Researcher: The target is an SDR family NAD(P)-dependent oxidoreductase from Pseudomonadota, possibly just one domain of it.

Target sequence: MRMNRLLNKVAIITGASSGIGRTTAKLFAQEGAEVVVAARREHELDLLVTEIVQAGGEAKAFTGDFS

Starting minibinder, 86 residues: LNFVQRVLEDEKIFEALSYKNYVVVELSDGTRVIVAIDKNTVVFIVITPSGKVKESSITVDFNEPGLEEVTIEVDGKKYEIFFIHA

Backbone model:
């Protein structure tokens, strides 16, 4: 298993509350990256951050519209 | 001059802090990464604990999914940043 391939890396993911963005954020955090998850819906971002942190990762939510 | 005064006087940092869409990420070594987005331009500002500053920017087509990798070198260290737009 290749853990920590992204240790000490920073990843900013827009569209992170659902779909591919959500999956990508979880994978990057699993590999050791500090993840900023960005989307319009604060509640869904908070859920994602909680899930990542409970799995041992690091994440910060940023609510906004990136269109 | 001290860190706060330098930050306020740097035109690029001041511009980034005035954006509606920015985030500050603090790394384990105390380095701060400011990410600001203005339409298709994403600006990255790295500020070391010693107050050294480096800026980089990329152009992003938000109509298509993509991954951009940005490497910023400041104070002899390389900071790798991934910007994923889905």
């Amino acid at each position: 298993m290749r853990m920590n391939r992204l240790l000490n890396k920073v990843a900013i993911i827009t569209g992170a509350s659902s779909g591919i963005g959500r999956t990508t954020a979880k994978l990057f955090a699993q590999e050791g990256a500090e993840v900023v998850v960005a989307a319009r819906r604060e509640h869904e971002l908070d859920l994602l951050v909680t899930e990542i942190v409970q799995a041992g990762g690091e994440a910060k939510a940023f609510t906004g519209d990136f269109s | 001059l001290n860190f706060v005064q330098r930050v306020l006087e740097d035109e690029k940092i001041f511009e980034a802090l005035s954006y509606k869409n920015y985030v500050v990420v603090e790394l384990s070594d105390g380095t701060r990464v400011i990410v600001a987005i203005d339409k298709n331009t994403v600006v990255f500002i790295v500020i070391t604990p010693s107050g050294k500053v480096k800026e980089s920017s990329i152009t992003v087509d938000f109509n298509e999914p993509g991954l951009e990798e940005v490497t910023i070198e400041v104070d002899g260290k390389k900071y790798e940043i991934f910007f994923i737009h889905a």

Where is the site?

Modeller: It centres on the target strand running from K9 to T14, with neighbouring strands and helices. Binder residues 80 to 84 pair with that strand through backbone hydrogen bonds, while binder loop residues N21 and V23 rest against target F62. All structures and binding changes here are predictions, not measurements.

Researcher: What does Y22T+L27Y+A86T do to the binder?

Modeller: Predicted binding is essentially unchanged. Binder T86 hydrogen-bonds to the backbone of target T14 and G15, Y27 leans on target N8 and V10, and position 22 remains peripheral. The added contacts bring no clear benefit, so the starting design remains the current lead.

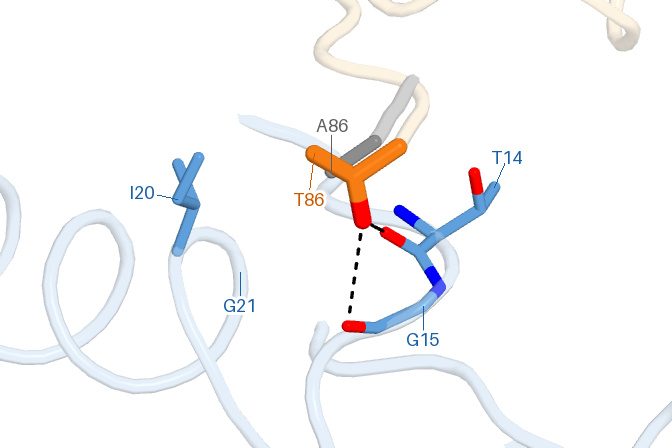
A86T near target T14, G15, I20 and G21, with the old side chain gray, the new one orange and target residues blue. Each close-up shows one of several predicted models, with close polar atoms joined by dashes; the description keeps to bonds found in a majority of the models.

Researcher: And E26S+I37E+F82R?

Modeller: Predicted affinity falls sharply, and no reliable complex emerges. In the current lead, binder F82 nestles among target L6, K9, A11 and F28, and I37 meets target F66. Putting charges into these largely nonpolar contacts is probably costly. Binder E26 had only grazed the target.

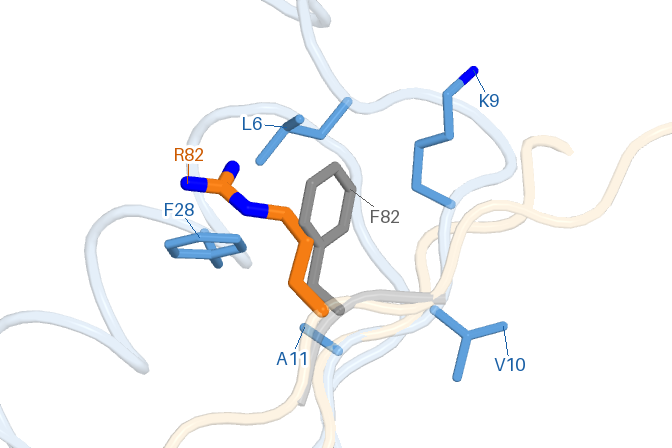
F82R, overlaid on the earlier design's pose, with target L6, K9, A11 and F28.

Researcher: How does V23A+V35E+L67E+F82Y fare?

Modeller: It underperforms badly in silico, with no dependable binding arrangement. Alanine shortens the binder side chain that covered target V36 and F62, glutamate replaces a valine lying against target I12, and tyrosine adds a hydroxyl near target F28. Any of these could contribute.

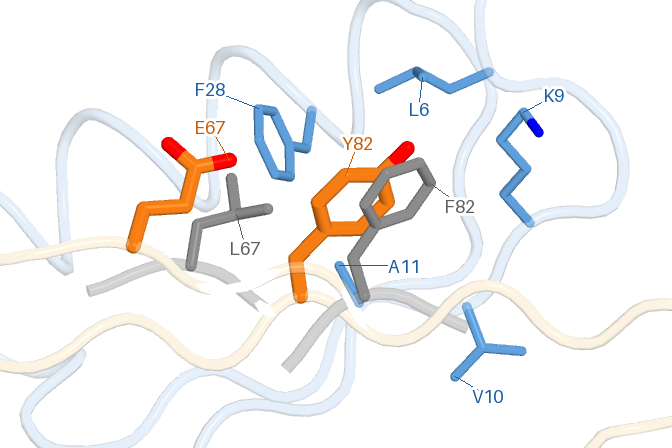
F82Y and L67E with target L6, K9, A11 and F28.

Researcher: What about N21S+E80R+F82I?

Modeller: This mutant is strongly disfavored by the calculation, and its placement is uncertain. Binder E80 formed a salt bridge with target K9, which arginine would be expected to repel. Isoleucine stays hydrophobic at binder position 82 but lacks the ring's reach, and serine offers target F62 less surface.

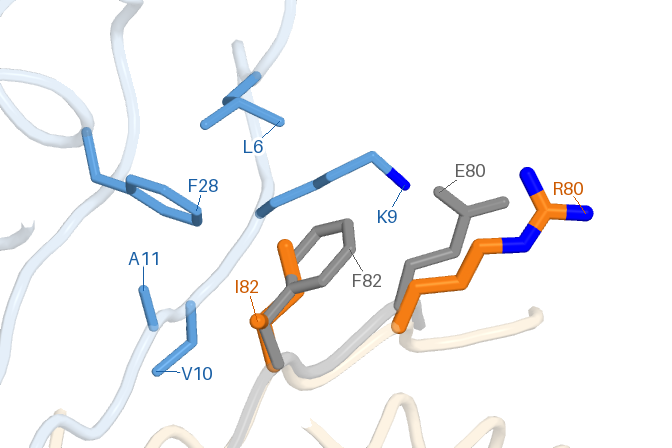
F82I and E80R with target L6, K9, A11 and F28.

Researcher: And V25W+E80M+F82V?

Modeller: Predicted affinity is lower, again without a trustworthy model of the complex. Methionine cannot form the salt bridge to target K9, and valine probably underfills the space beside target F28. Tryptophan also adds bulk where binder V25 only brushed the target.

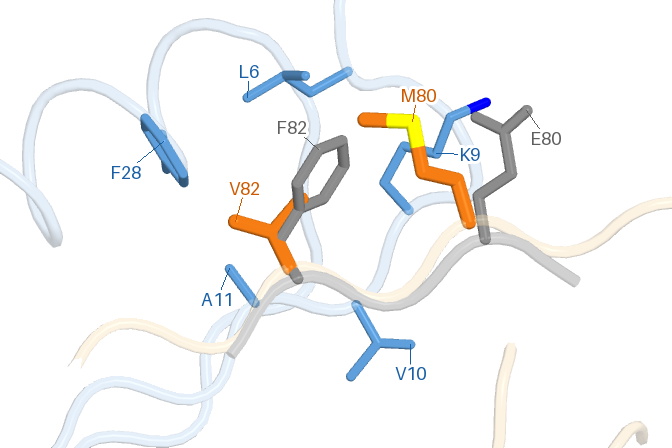
F82V and E80M with target L6, K9, A11 and F28.

Researcher: What happens with S28K+D38K+H85N?

Modeller: Predicted affinity rises substantially, and this becomes the current lead. Binder S28 had no lasting contact, whereas K28 forms a salt bridge with target E58. N85 hydrogen-bonds to target T14, which histidine only skimmed, and K38 has no steady partner. Elsewhere, binder F44 settles against target I12 and binder F62 against target F66. The new polar pairings plausibly help, but no substitution can be credited alone.

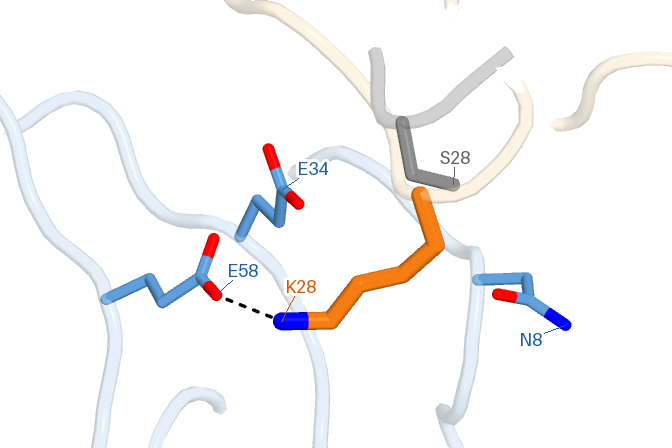
S28K with target N8, E34 and E58.

Researcher: What does V35A+E80F+F83L do on that background?

Modeller: Predicted binding is greatly reduced. Binder A35 hardly reaches target I12, and L83 keeps I12 but loses target T14. F80 retains the backbone pairing and still lies against target K9, without the salt bridge. Binder K28 also loses target E58. Thinner packing and lost charge pairs probably add up.

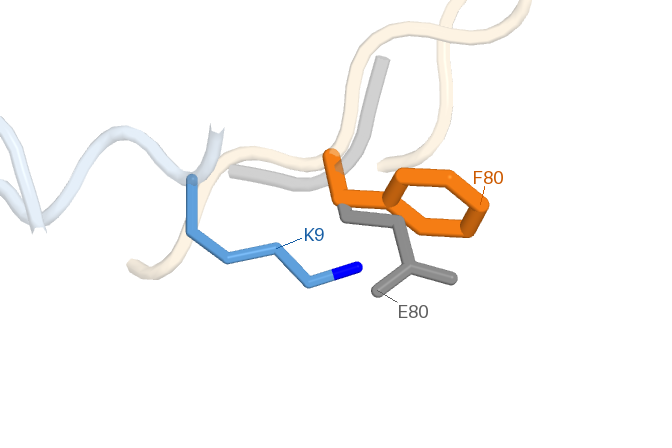
E80F beside target K9.

Researcher: And L27D+V35L+N85H?

Modeller: It is heavily disfavored by the calculation, leaving no credible pose to inspect. Binder D27 brings negative charge near target E34, leucine may fit against target I12 less neatly than valine, and histidine replaces the asparagine bonded to target T14. These remain possible explanations only.

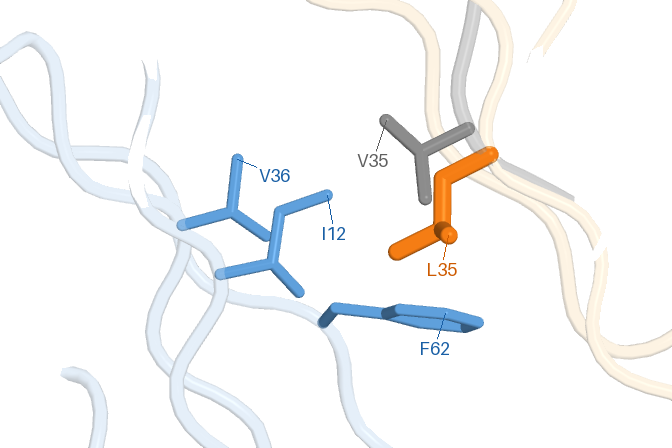
V35L with target I12, V36 and F62.

Researcher: How about V23L+E26N+F83N+I84W?

Modeller: Predicted affinity is far lower, and the binder finds no convincing position. Asparagine removes the binder ring that covered target I12 and T14. Tryptophan may be too large where binder I84 fitted against target I13 and F28, which could disturb the strand pairing.

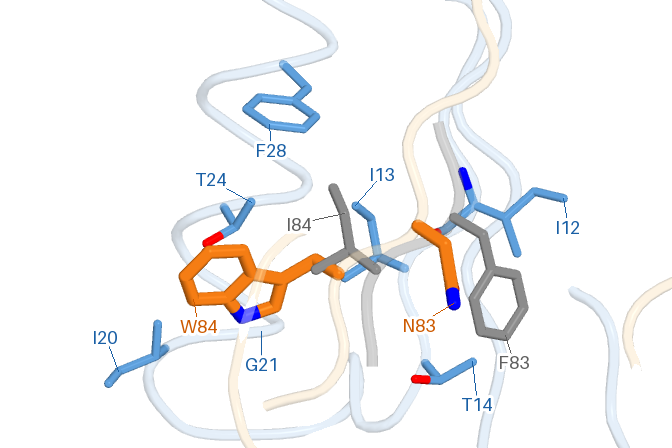
I84W and F83N with target I12, I13, T14 and F28.

Researcher: What comes of Q5E+I34L+K39R+F44I?

Modeller: It outperforms the current lead in silico and takes its place. Binder I44 contacts target I12, as phenylalanine did, and the other substituted positions have no steady target contact before or after. Binder V25 now sits against target V10 and K60, and V35 gains target V36. The binder may seat more snugly, though the contacts do not reveal which substitution matters.

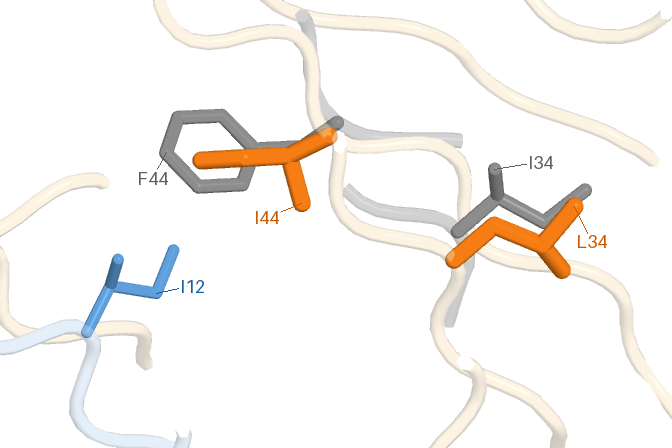
F44I and I34L with target I12.

Researcher: And V23R+F82Q+A86L?

Modeller: Predicted affinity drops steeply. Binder Q82 keeps its backbone hydrogen bonds but loses the packing against target L6, K9, A11 and F28. R23 gives up target V36 while bonding to the backbone of target A61, and L86 reaches target I20, G21 and T24. Those additions apparently cannot make up for the lost nonpolar contacts.

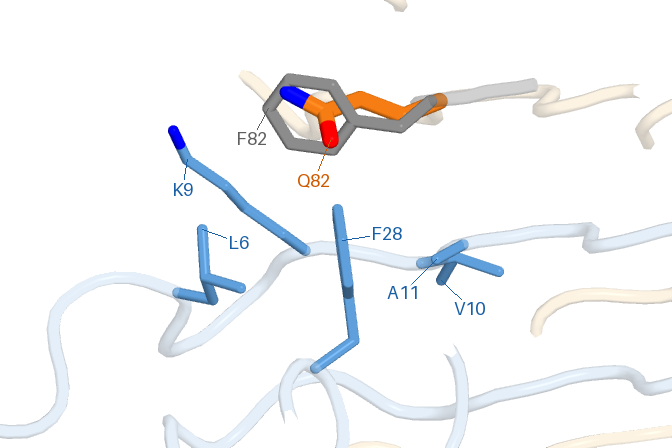
F82Q with target L6, K9, A11 and F28.

Researcher: What about E26R+E80K+F82Q?

Modeller: Predicted binding is reduced. Here binder Q82 does contact target A11 and F28, but not L6 or K9. K80 loses both the salt bridge to target K9 and the backbone bond to target V10, suggesting that like charges loosen this end of the strand. Binder R26 stays marginal, and V25 slips off target V10 and K60.

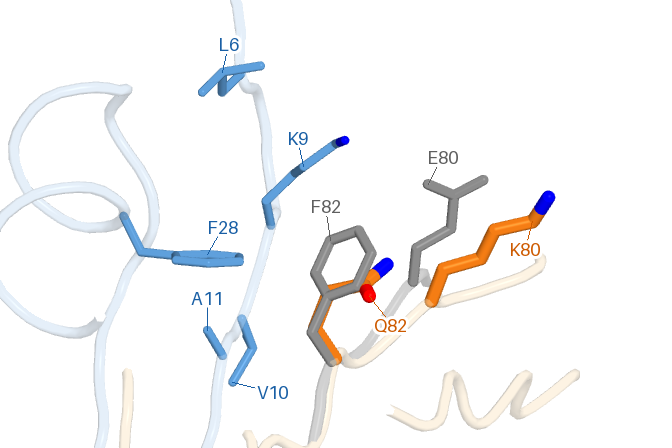
F82Q and E80K with target K9, V10, A11 and F28.

Researcher: How does K28S+L34I+N85H compare?

Modeller: This return to starting residues underperforms in silico. Binder S28 trades the salt bridge with target E58 for a hydrogen bond to target N8, and V25 loses target V10 and K60. H85 still hydrogen-bonds to target T14, so that bond does not require asparagine. The result fits a useful role for binder K28 without isolating it.

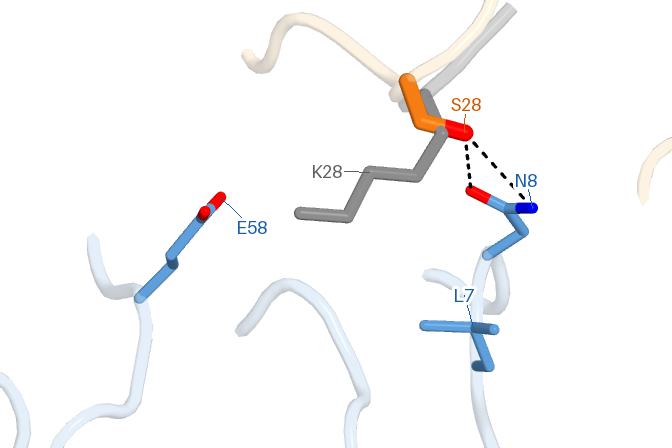
K28S with target L7, N8 and E58.

Researcher: And F14M+V25P+V43L?

Modeller: Predicted affinity is higher, making this the current lead. Binder P25 rests on target V36, whereas valine contacted target V10, E34 and K60. Proline restricts the backbone and may hold the loop in a suitable shape. Binder positions 14 and 43 have no steady target contact either way, so the contacts alone do not explain the gain.

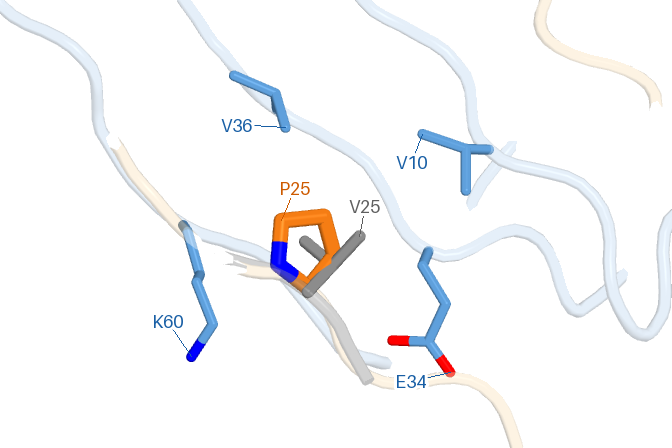
V25P with target V10, E34, V36 and K60.

Researcher: What does L27Q+F62W+F82Y+A86M do?

Modeller: Predicted affinity falls a long way. Binder Y82 keeps the strand pairing but loses target L6 and F28, perhaps because its hydroxyl suits that nonpolar spot poorly. Q27 only grazes target N8, where leucine sat firmly. Binder W62 adds target S67 and M86 adds target I20 and G21, evidently without compensating.

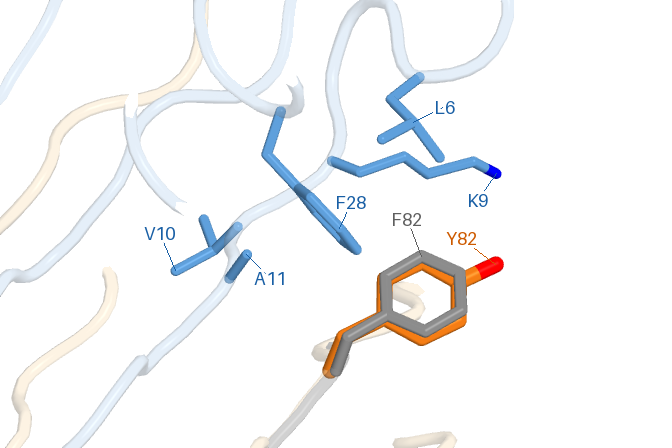
F82Y with target L6, K9, A11 and F28.

Researcher: And P25W+I84N+A86G?

Modeller: It underperforms by a wide margin in silico, and no pose can be trusted. Asparagine puts a polar group where binder I84 met target I13 and F28. Glycine may loosen the binder end that bonded to target T14, and tryptophan replaces the compact proline beside target V36.

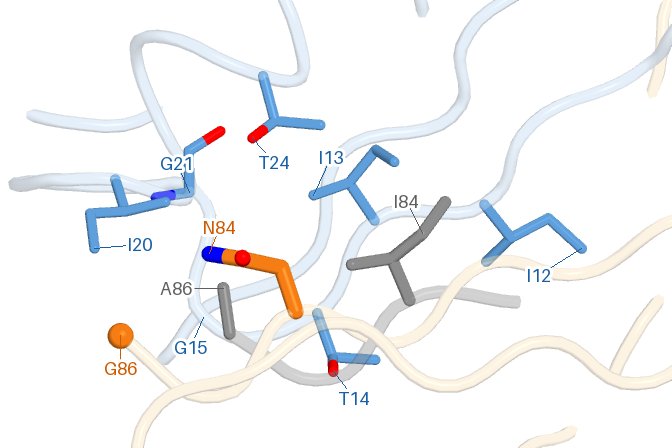
I84N and A86G with target I12, I13, T14 and G15.

Researcher: Which design is best overall?

Modeller: The one combining S28K+D38K+H85N, Q5E+I34L+K39R+F44I and F14M+V25P+V43L. Its predicted affinity is far higher than the starting design's, and its interface is modelled with confidence.

Final sequence: LNFVERVLEDEKIMEALSYKNYVVPELKDGTRVLVAIKRNTVLIIVITPSGKVKESSITVDFNEPGLEEVTIEVDGKKYEIFFINA

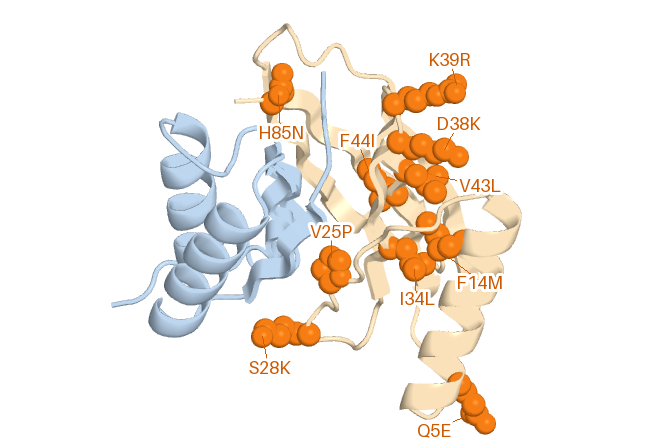
The whole final complex, with the target pale blue, the binder pale orange and side chains that differ from the start as orange spheres.

Researcher: What does this target want from a binder?

Modeller: The predictions favor a binder strand, residues 80 to 86, whose backbone pairs with target V10, I12 and T14. Along it, they favor acidic E80 opposite target K9, aromatic F82 among target L6, A11 and F28, and branched, nonpolar I84 against target I13 and F28. Binder I81, F83, V35 and I44 supply hydrophobic cover for target I12, while binder I37 and F62 cover target F66.

Around that core, they favor compact binder residues, V23 and P25, against target V36, positive K28 facing target E58, and a hydrogen-bonding side chain such as N85 beside target T14.

They disfavor mutants that put charged or polar groups into the nonpolar contacts, remove the negative charge at binder position 80, or replace binder F82, even with tyrosine. Extra contacts from binder position 86 never accompany a predicted gain. Because the substitutions always come in groups, each single-position preference remains an inference.